# Designing a nanobody against a fumarylacetoacetase-like protein

The target is a fumarylacetoacetase-like C-terminal domain-containing protein from Sphaerotilaceae: MTNTPSSSPADLGAALAEAWTTDALLDDSAWSLPGEAAAYVAQAELAKRLDWLSPGRVQFWKCGGSSREGALGSSPLPPQRAREVRGLRNGGDFSDVTLVGAEAEIALRLGQDVTPEMAAALVPGQAEHLIDAMCVAVEWLGSRWQRGLAADNHLRLADAQTHGALALGPWQAWKPGHDWANQPCELIVEGQTPMGGLGGHGLNDPAWVVAGWLQIATRGGLTVPAGSVVTTGSWRVATKLAKGATVTARYEGLGELVVRC

Starting nanobody, numbered sequentially along the chain: QVQLQESGGGLVQAGGSLRLSCAASGSTFSINSMGWYRQAPGKQRELVAVIKDESTYYADSVKGRFTISRDNAKNTVYLQMDSLRPEDTAVYYCNALDKYDPEAQYWGQGTQVTVSS

Predicted structure:
């Protein structure tokens, strides 16, 4: 018998679902996906098996891109790994999760139900009216692959785009007309040099993703409920985390979020 | 790919002024924003000022005393530091963020600023 990597997206989705449940690491050399479409099939199977998208319940997603001319990348996220944080002793301690990185992000909350028919009519950049709230967020990176962030791109995409957990700061009203391209943002990992600057969101507006996100999220024919959350892509990324370190995402004028890995 | 070189540090008495310069070289087309951080002994490196195109940001502790500016033709950023205080004593580091890679940033080696009473 030859030791040929499996290329079945459905089988990979099942293996990832088991690894998410057991905290086991999968051997990346045992798998090979032929492309991005296969990775999304595996990702969808993972989410289905773990019931991340139960009908009628609020959903959690990541969705972003590096340019307005390109395609958006996305994944549903496990609801049980999304936590509202009100302090290190109130939701901010993630030392119970194995994490390999941290990302400063802005998360958005949907203000009304969105049906597949409504989503199909949306135009990129013209869907912010559907958002009622935003927050400073930290997306923690995690991996079910033995090689972690060094695993193949399609295997990482199948693994919820390397998701670990989502920390959500206090919700605040959505700010129409905000100058996101020049928003001061810092990511501060205890013991490391901070990463600060102006802007850094790949689309220069977190709300840019809303139309595309909702079109993706409704492909299964189900309504996305009011209260559903999308985190909209990284502004700053840190992948070297010491156990127990404090991570702060700071958006001047909007707030900061302090968490621990 | 991007190299940053600071200059202009030194010893100055309280109330005095210094002007720091940071020249960028290499793949400067990939730079999104540039700025200054500082680090006093035993403290965490902290953001002082940032410039991106025409937009600027200043830490509260330096507003009204420090001015960041940019000469795009020279790929150089300046920090004019006026009304210096002993608590401004630190190593000042130039920083640049990459336009395309959200994990990438670039640092200079730092220049010492010492403000005596």

All structures here are modeled, so read every effect on binding as a prediction, not a measurement.

## 1. P102->E

With P102->E, the binder likely ranks far below the reference, our starting design. In CDR3, proline lies against target V237 and shares a backbone hydrogen bond with it. Glutamate still touches V237 and bonds to target S234, but the backbone pairing is gone, a plausible source of the loss.

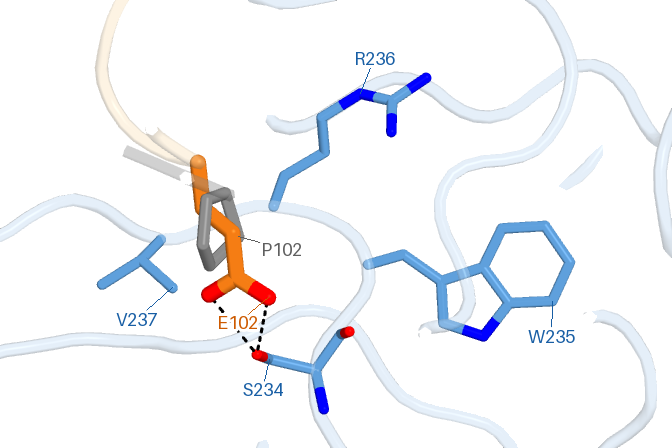
P102->E near target S234, W235, R236 and V237, with the old side chain gray, the new one orange and target residues blue. Here and below, any dashes link polar atoms that lie close in one sampled model; the text goes by what most predictions agree on, which may be fewer bonds.

## 2. Q105->L

Introduce Q105->L and you get a steep decline in predicted binding. This CDR3 glutamine rests on target M195 and hydrogen-bonds to the backbone of target P194. Leucine's side chain cannot make that bond, but the mutant has no reliable placement, so the cause stays open.

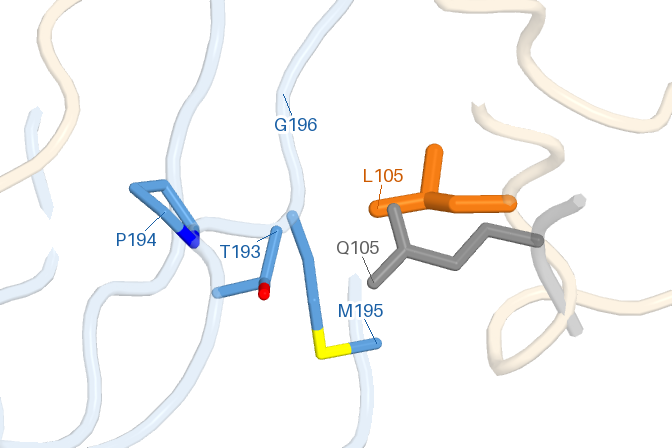
Q105->L beside target T193, P194, M195 and G196.

## 3. E103->D

For E103->D, the computed verdict is strongly destabilizing for binding. In CDR3, glutamate contacts target V237 and T239, hydrogen-bonding to both the side chain and backbone of T239. The mutant's binding mode is uncertain. Aspartate keeps the charge but is one carbon shorter, which suggests that reach matters.

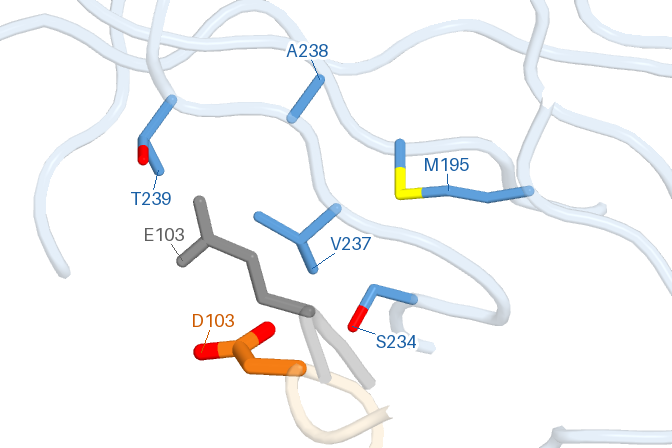
E103->D with target M195, S234, V237, A238 and T239.

## 4. K52->R/L97->W

Per the model, binding after K52->R/L97->W moves sharply downward. K52 in CDR2 lies along target L198 and bonds to the backbone of target A181, while L97 in CDR3 covers target G196. Both replacements are bulkier and may crowd the interface, but no dependable complex emerges and we cannot separate their effects.

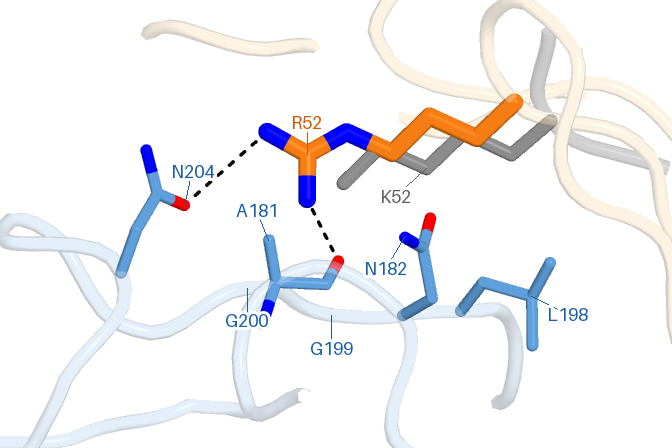
K52->R near target A181, N182, L198, G199, G200 and N204.

## 5. Y57->T

We can read Y57->T as a large predicted loss for binding. The CDR2 tyrosine leans against target P184 and E252, and the mutant cannot be docked with confidence. Threonine is probably too small and polar to replace the ring's cover over the proline.

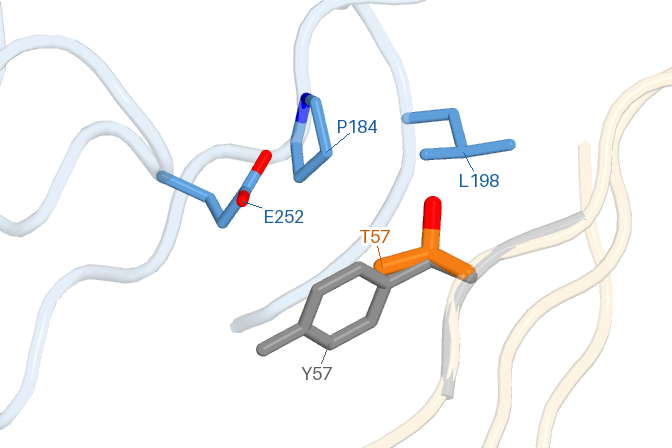
Y57->T, overlaid on the earlier design's pose, with target P184, L198 and E252.

## 6. A104->G

Here is what A104->G does: it lowers predicted affinity. The CDR3 alanine only grazes target M195, and glycine makes no consistent contact. Binder Y37 also loses touch with target P194. Glycine may loosen the loop, letting a peripheral change disturb packing elsewhere.

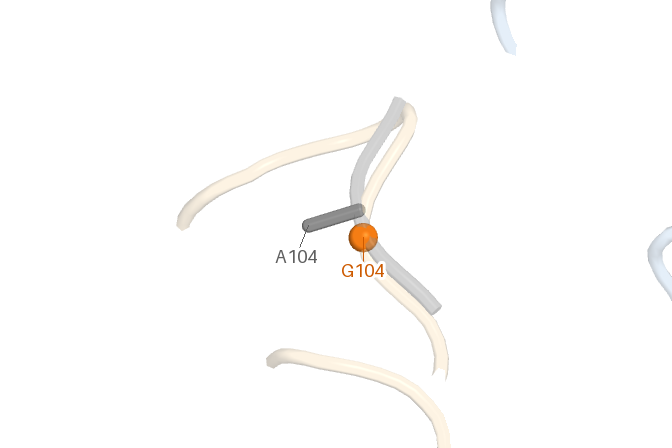
A104->G, with no target residue near enough to be drawn.

## 7. Y57->F/P102->K

With Y57->F/P102->K, the binder likely ranks far above the reference. Phenylalanine keeps tyrosine's contacts with target P184 and E252. Lysine retains proline's contact and backbone pairing with target V237, extends along target W235 and R236, and hydrogen-bonds to the backbone of target G200. Binder E103 also gains contact with target A238.

Lysine's long hydrocarbon stem and terminal amine suit this mix of packing and bonding. The new contacts point toward position 102, but neither change is tested alone. Both carry forward into the new reference.

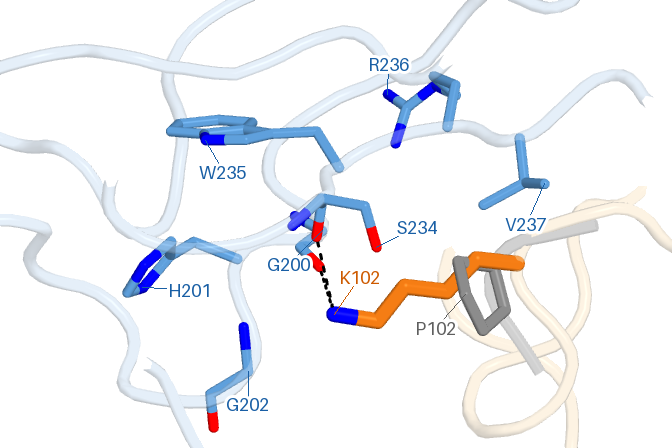
P102->K among target G200, H201, G202, S234, W235, R236 and V237.

## 8. S33->R/Q105->L

Introduce S33->R/Q105->L and the model gives a severe decline in binding. In the reference, S33 in CDR1 just brushes target G197 and L198, and Q105 rests on target M195. The mutant finds no convincing orientation. Arginine may be too large, but Q105->L was already damaging alone and could account for the result.

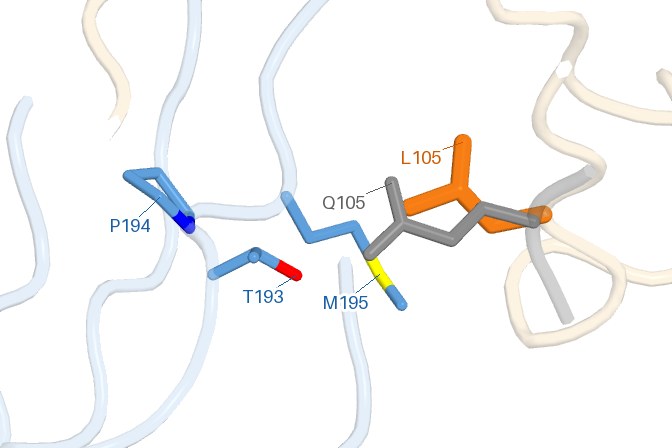
Q105->L, overlaid on the earlier design's pose, with target T193, P194 and M195.

## 9. K52->F

The predicted verdict on K52->F is strongly destabilizing. Lysine does two jobs, lying against target L198 and donating a hydrogen bond to the backbone of target A181. A phenyl ring cannot donate that bond, and the modeled complex becomes unreliable. Together with the arginine-containing mutant, this hints that the site favors a slender donor.

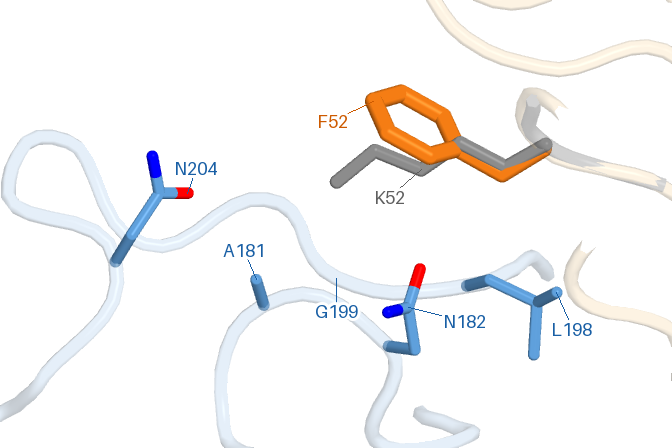
K52->F, overlaid on the earlier design's pose, with target A181, N182, L198, G199 and N204.

## 10. S55->Y

After S55->Y, modeled binding moves downward. This CDR2 serine both touches and hydrogen-bonds to target N182. Tyrosine keeps only the touch, presumably because its hydroxyl sits too far out to replace serine's.

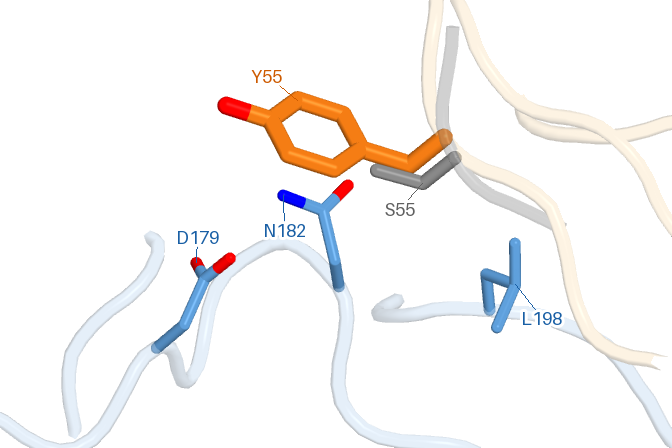
S55->Y near target D179, N182 and L198.

## 11. S55->E/F57->I

S55->E/F57->I reads as a predicted loss for binding. Glutamate still touches target N182 but gives up serine's hydrogen bond and brings negative charge near target D179. Isoleucine keeps target P184 and trades target E252 for L198, while binder Y37 loses target P194. Charge repulsion is a reasonable suspect, though either change could contribute.

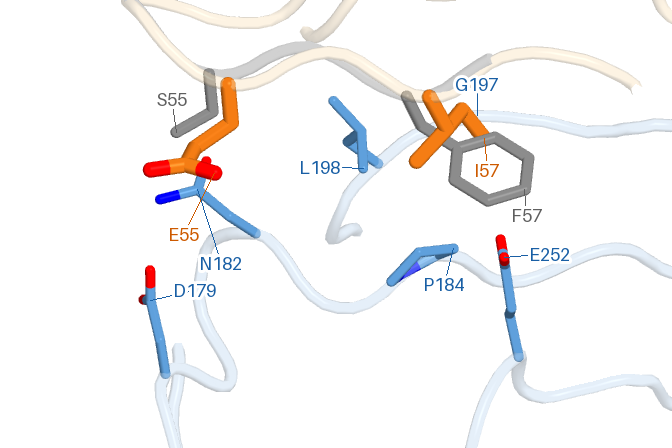
S55->E/F57->I with target D179, N182, P184, G197, L198 and E252.

## 12. F57->L

F57->L keeps predicted affinity about unchanged. Like isoleucine, leucine touches target P184 and L198 instead of P184 and E252, and binder Y37 again loses target P194. A sizable hydrophobic group apparently suffices here. That adds suspicion to E55 in the previous mutant, although isoleucine and leucine differ in shape. The reference keeps F57.

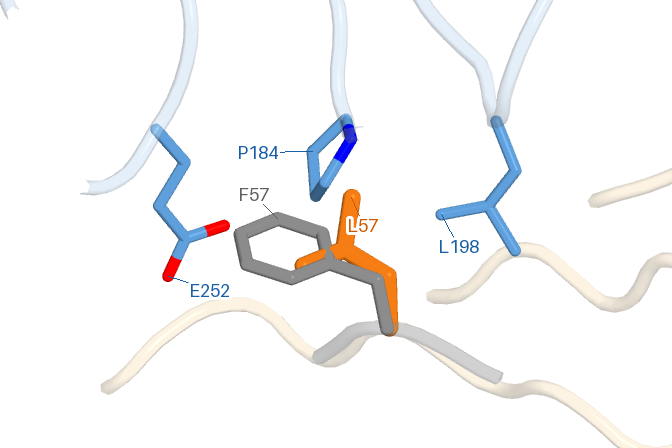
F57->L beside target P184, L198 and E252.

## 13. Q105->I

With Q105->I, the binder likely ranks above the reference. Isoleucine, like glutamine, rests on target M195, a natural partner for a nonpolar group. Elsewhere, binder Y37 gains a hydrogen bond to target E186, and binder N95 gains one to the backbone of target G196. Binder L97 picks up target G197 and loses R236, while binder R45 loses target T193.

Hydrophobicity alone cannot be the reason, since leucine fares so poorly. Branching nearer the backbone may matter, but the contacts do not settle it. I105 joins the reference.

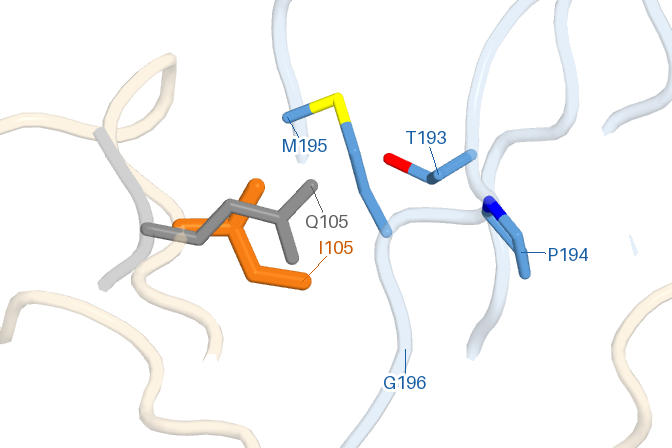
Q105->I beside target T193, P194, M195 and G196.

## 14. L97->D

Introduce L97->D and you get an improvement in predicted binding. Leucine covers target G196 and G197, while aspartate keeps G196 and forms a salt bridge with target R236. The charge pair seems to outweigh the loss of the hydrogen bonds from binder Y37 and N95 to the G196 backbone. D97 carries forward.

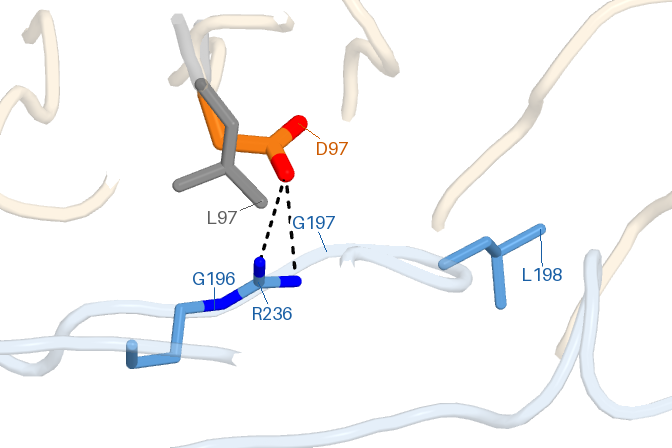
L97->D with target G196, G197, L198 and R236.

## 15. S33->N/T56->S

For S33->N/T56->S, the computed verdict is strongly destabilizing. S33 now hydrogen-bonds to the backbone of target L198, and asparagine keeps that bond while pressing against target G197 and L198. At CDR2 position 56, either residue only skims L198.

The wider interface shifts. Binder N32 loses its bond to the L198 backbone, Y37 exchanges its bond to target E186 for one to the G196 backbone, and D97 loses its salt bridge. Binder K102 gains a bond to target S234, but binder D60 approaches the similarly charged target E252. The larger asparagine may force this rearrangement, though neither change is isolated.

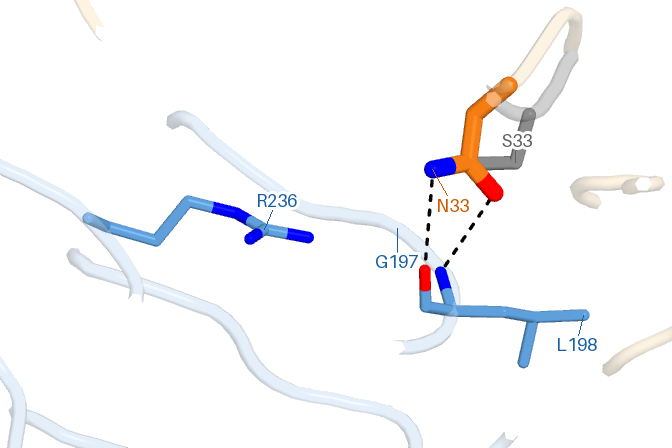
S33->N near target G197, L198 and R236.

## 16. D97->E

Per the model, binding after D97->E moves sharply downward. Aspartate sits against target G196 while pairing with target R236, whereas the glutamate mutant has no trustworthy placement. The charge is the same, so the extra carbon probably spoils the fit.

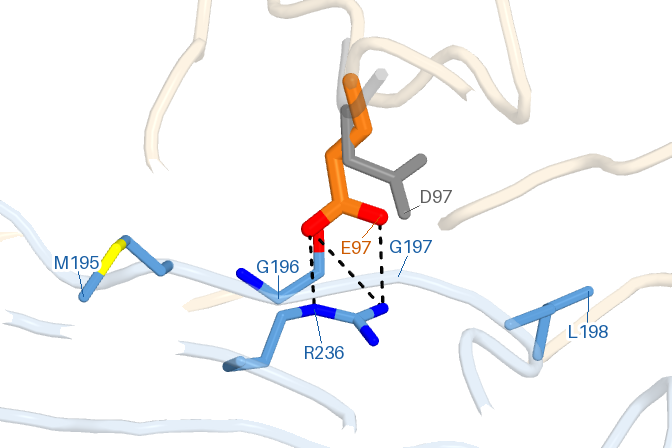
D97->E with target M195, G196, G197, L198 and R236.

## What this target wants

The best design comes from mutant 14 and carries Y57->F/L97->D/P102->K/Q105->I. Its interface is modeled with confidence, and its predicted binding is far better than the start's.

Final sequence: QVQLQESGGGLVQAGGSLRLSCAASGSTFSINSMGWYRQAPGKQRELVAVIKDESTFYADSVKGRFTISRDNAKNTVYLQMDSLRPEDTAVYYCNADDKYDKEAIYWGQGTQVTVSS

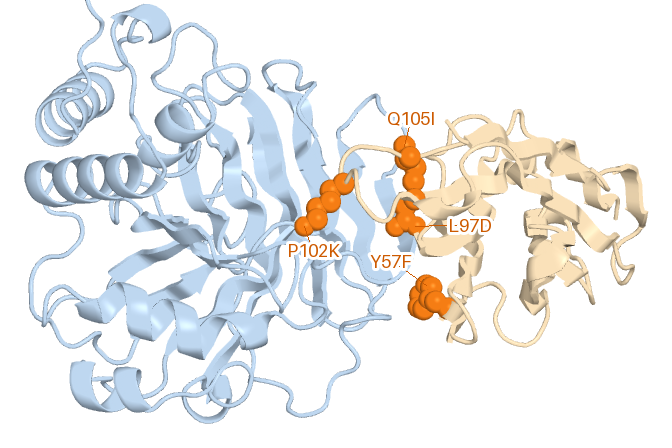
The final complex, with the target pale blue, the binder pale orange and side chains that differ from the start as orange spheres.

The predictions favor a binder that spans the target strands at M195–L198 and W235–A238. In CDR3, they favor aspartate at 97 to pair with target R236, and the longer glutamate at 103 to reach target T239. Lysine at 102, tested only alongside F57, lies along target S234, W235 and V237 while preserving backbone pairing with V237. Isoleucine at 105 suits target M195.

In CDR2, they favor lysine at 52 for the target A181 backbone, serine at 55 for target N182, and phenylalanine or leucine at 57 over target P184. Binder N32 and S33 bond to the target L198 backbone. Framework Y37, R45, L47 and W107 cover target E186, T193 and P194, though no mutant tests them.

The predictions disfavor glutamate at 97 or 102, aspartate at 103, glycine at 104, leucine at 105, threonine at 57, and aromatic rings at 52 or 55. Larger residues at 33 and negative charge at 55 are also suspect, on the evidence of paired changes only. Above all, they favor matching length and shape as well as chemistry, since one carbon or one shifted branch can reverse the outcome.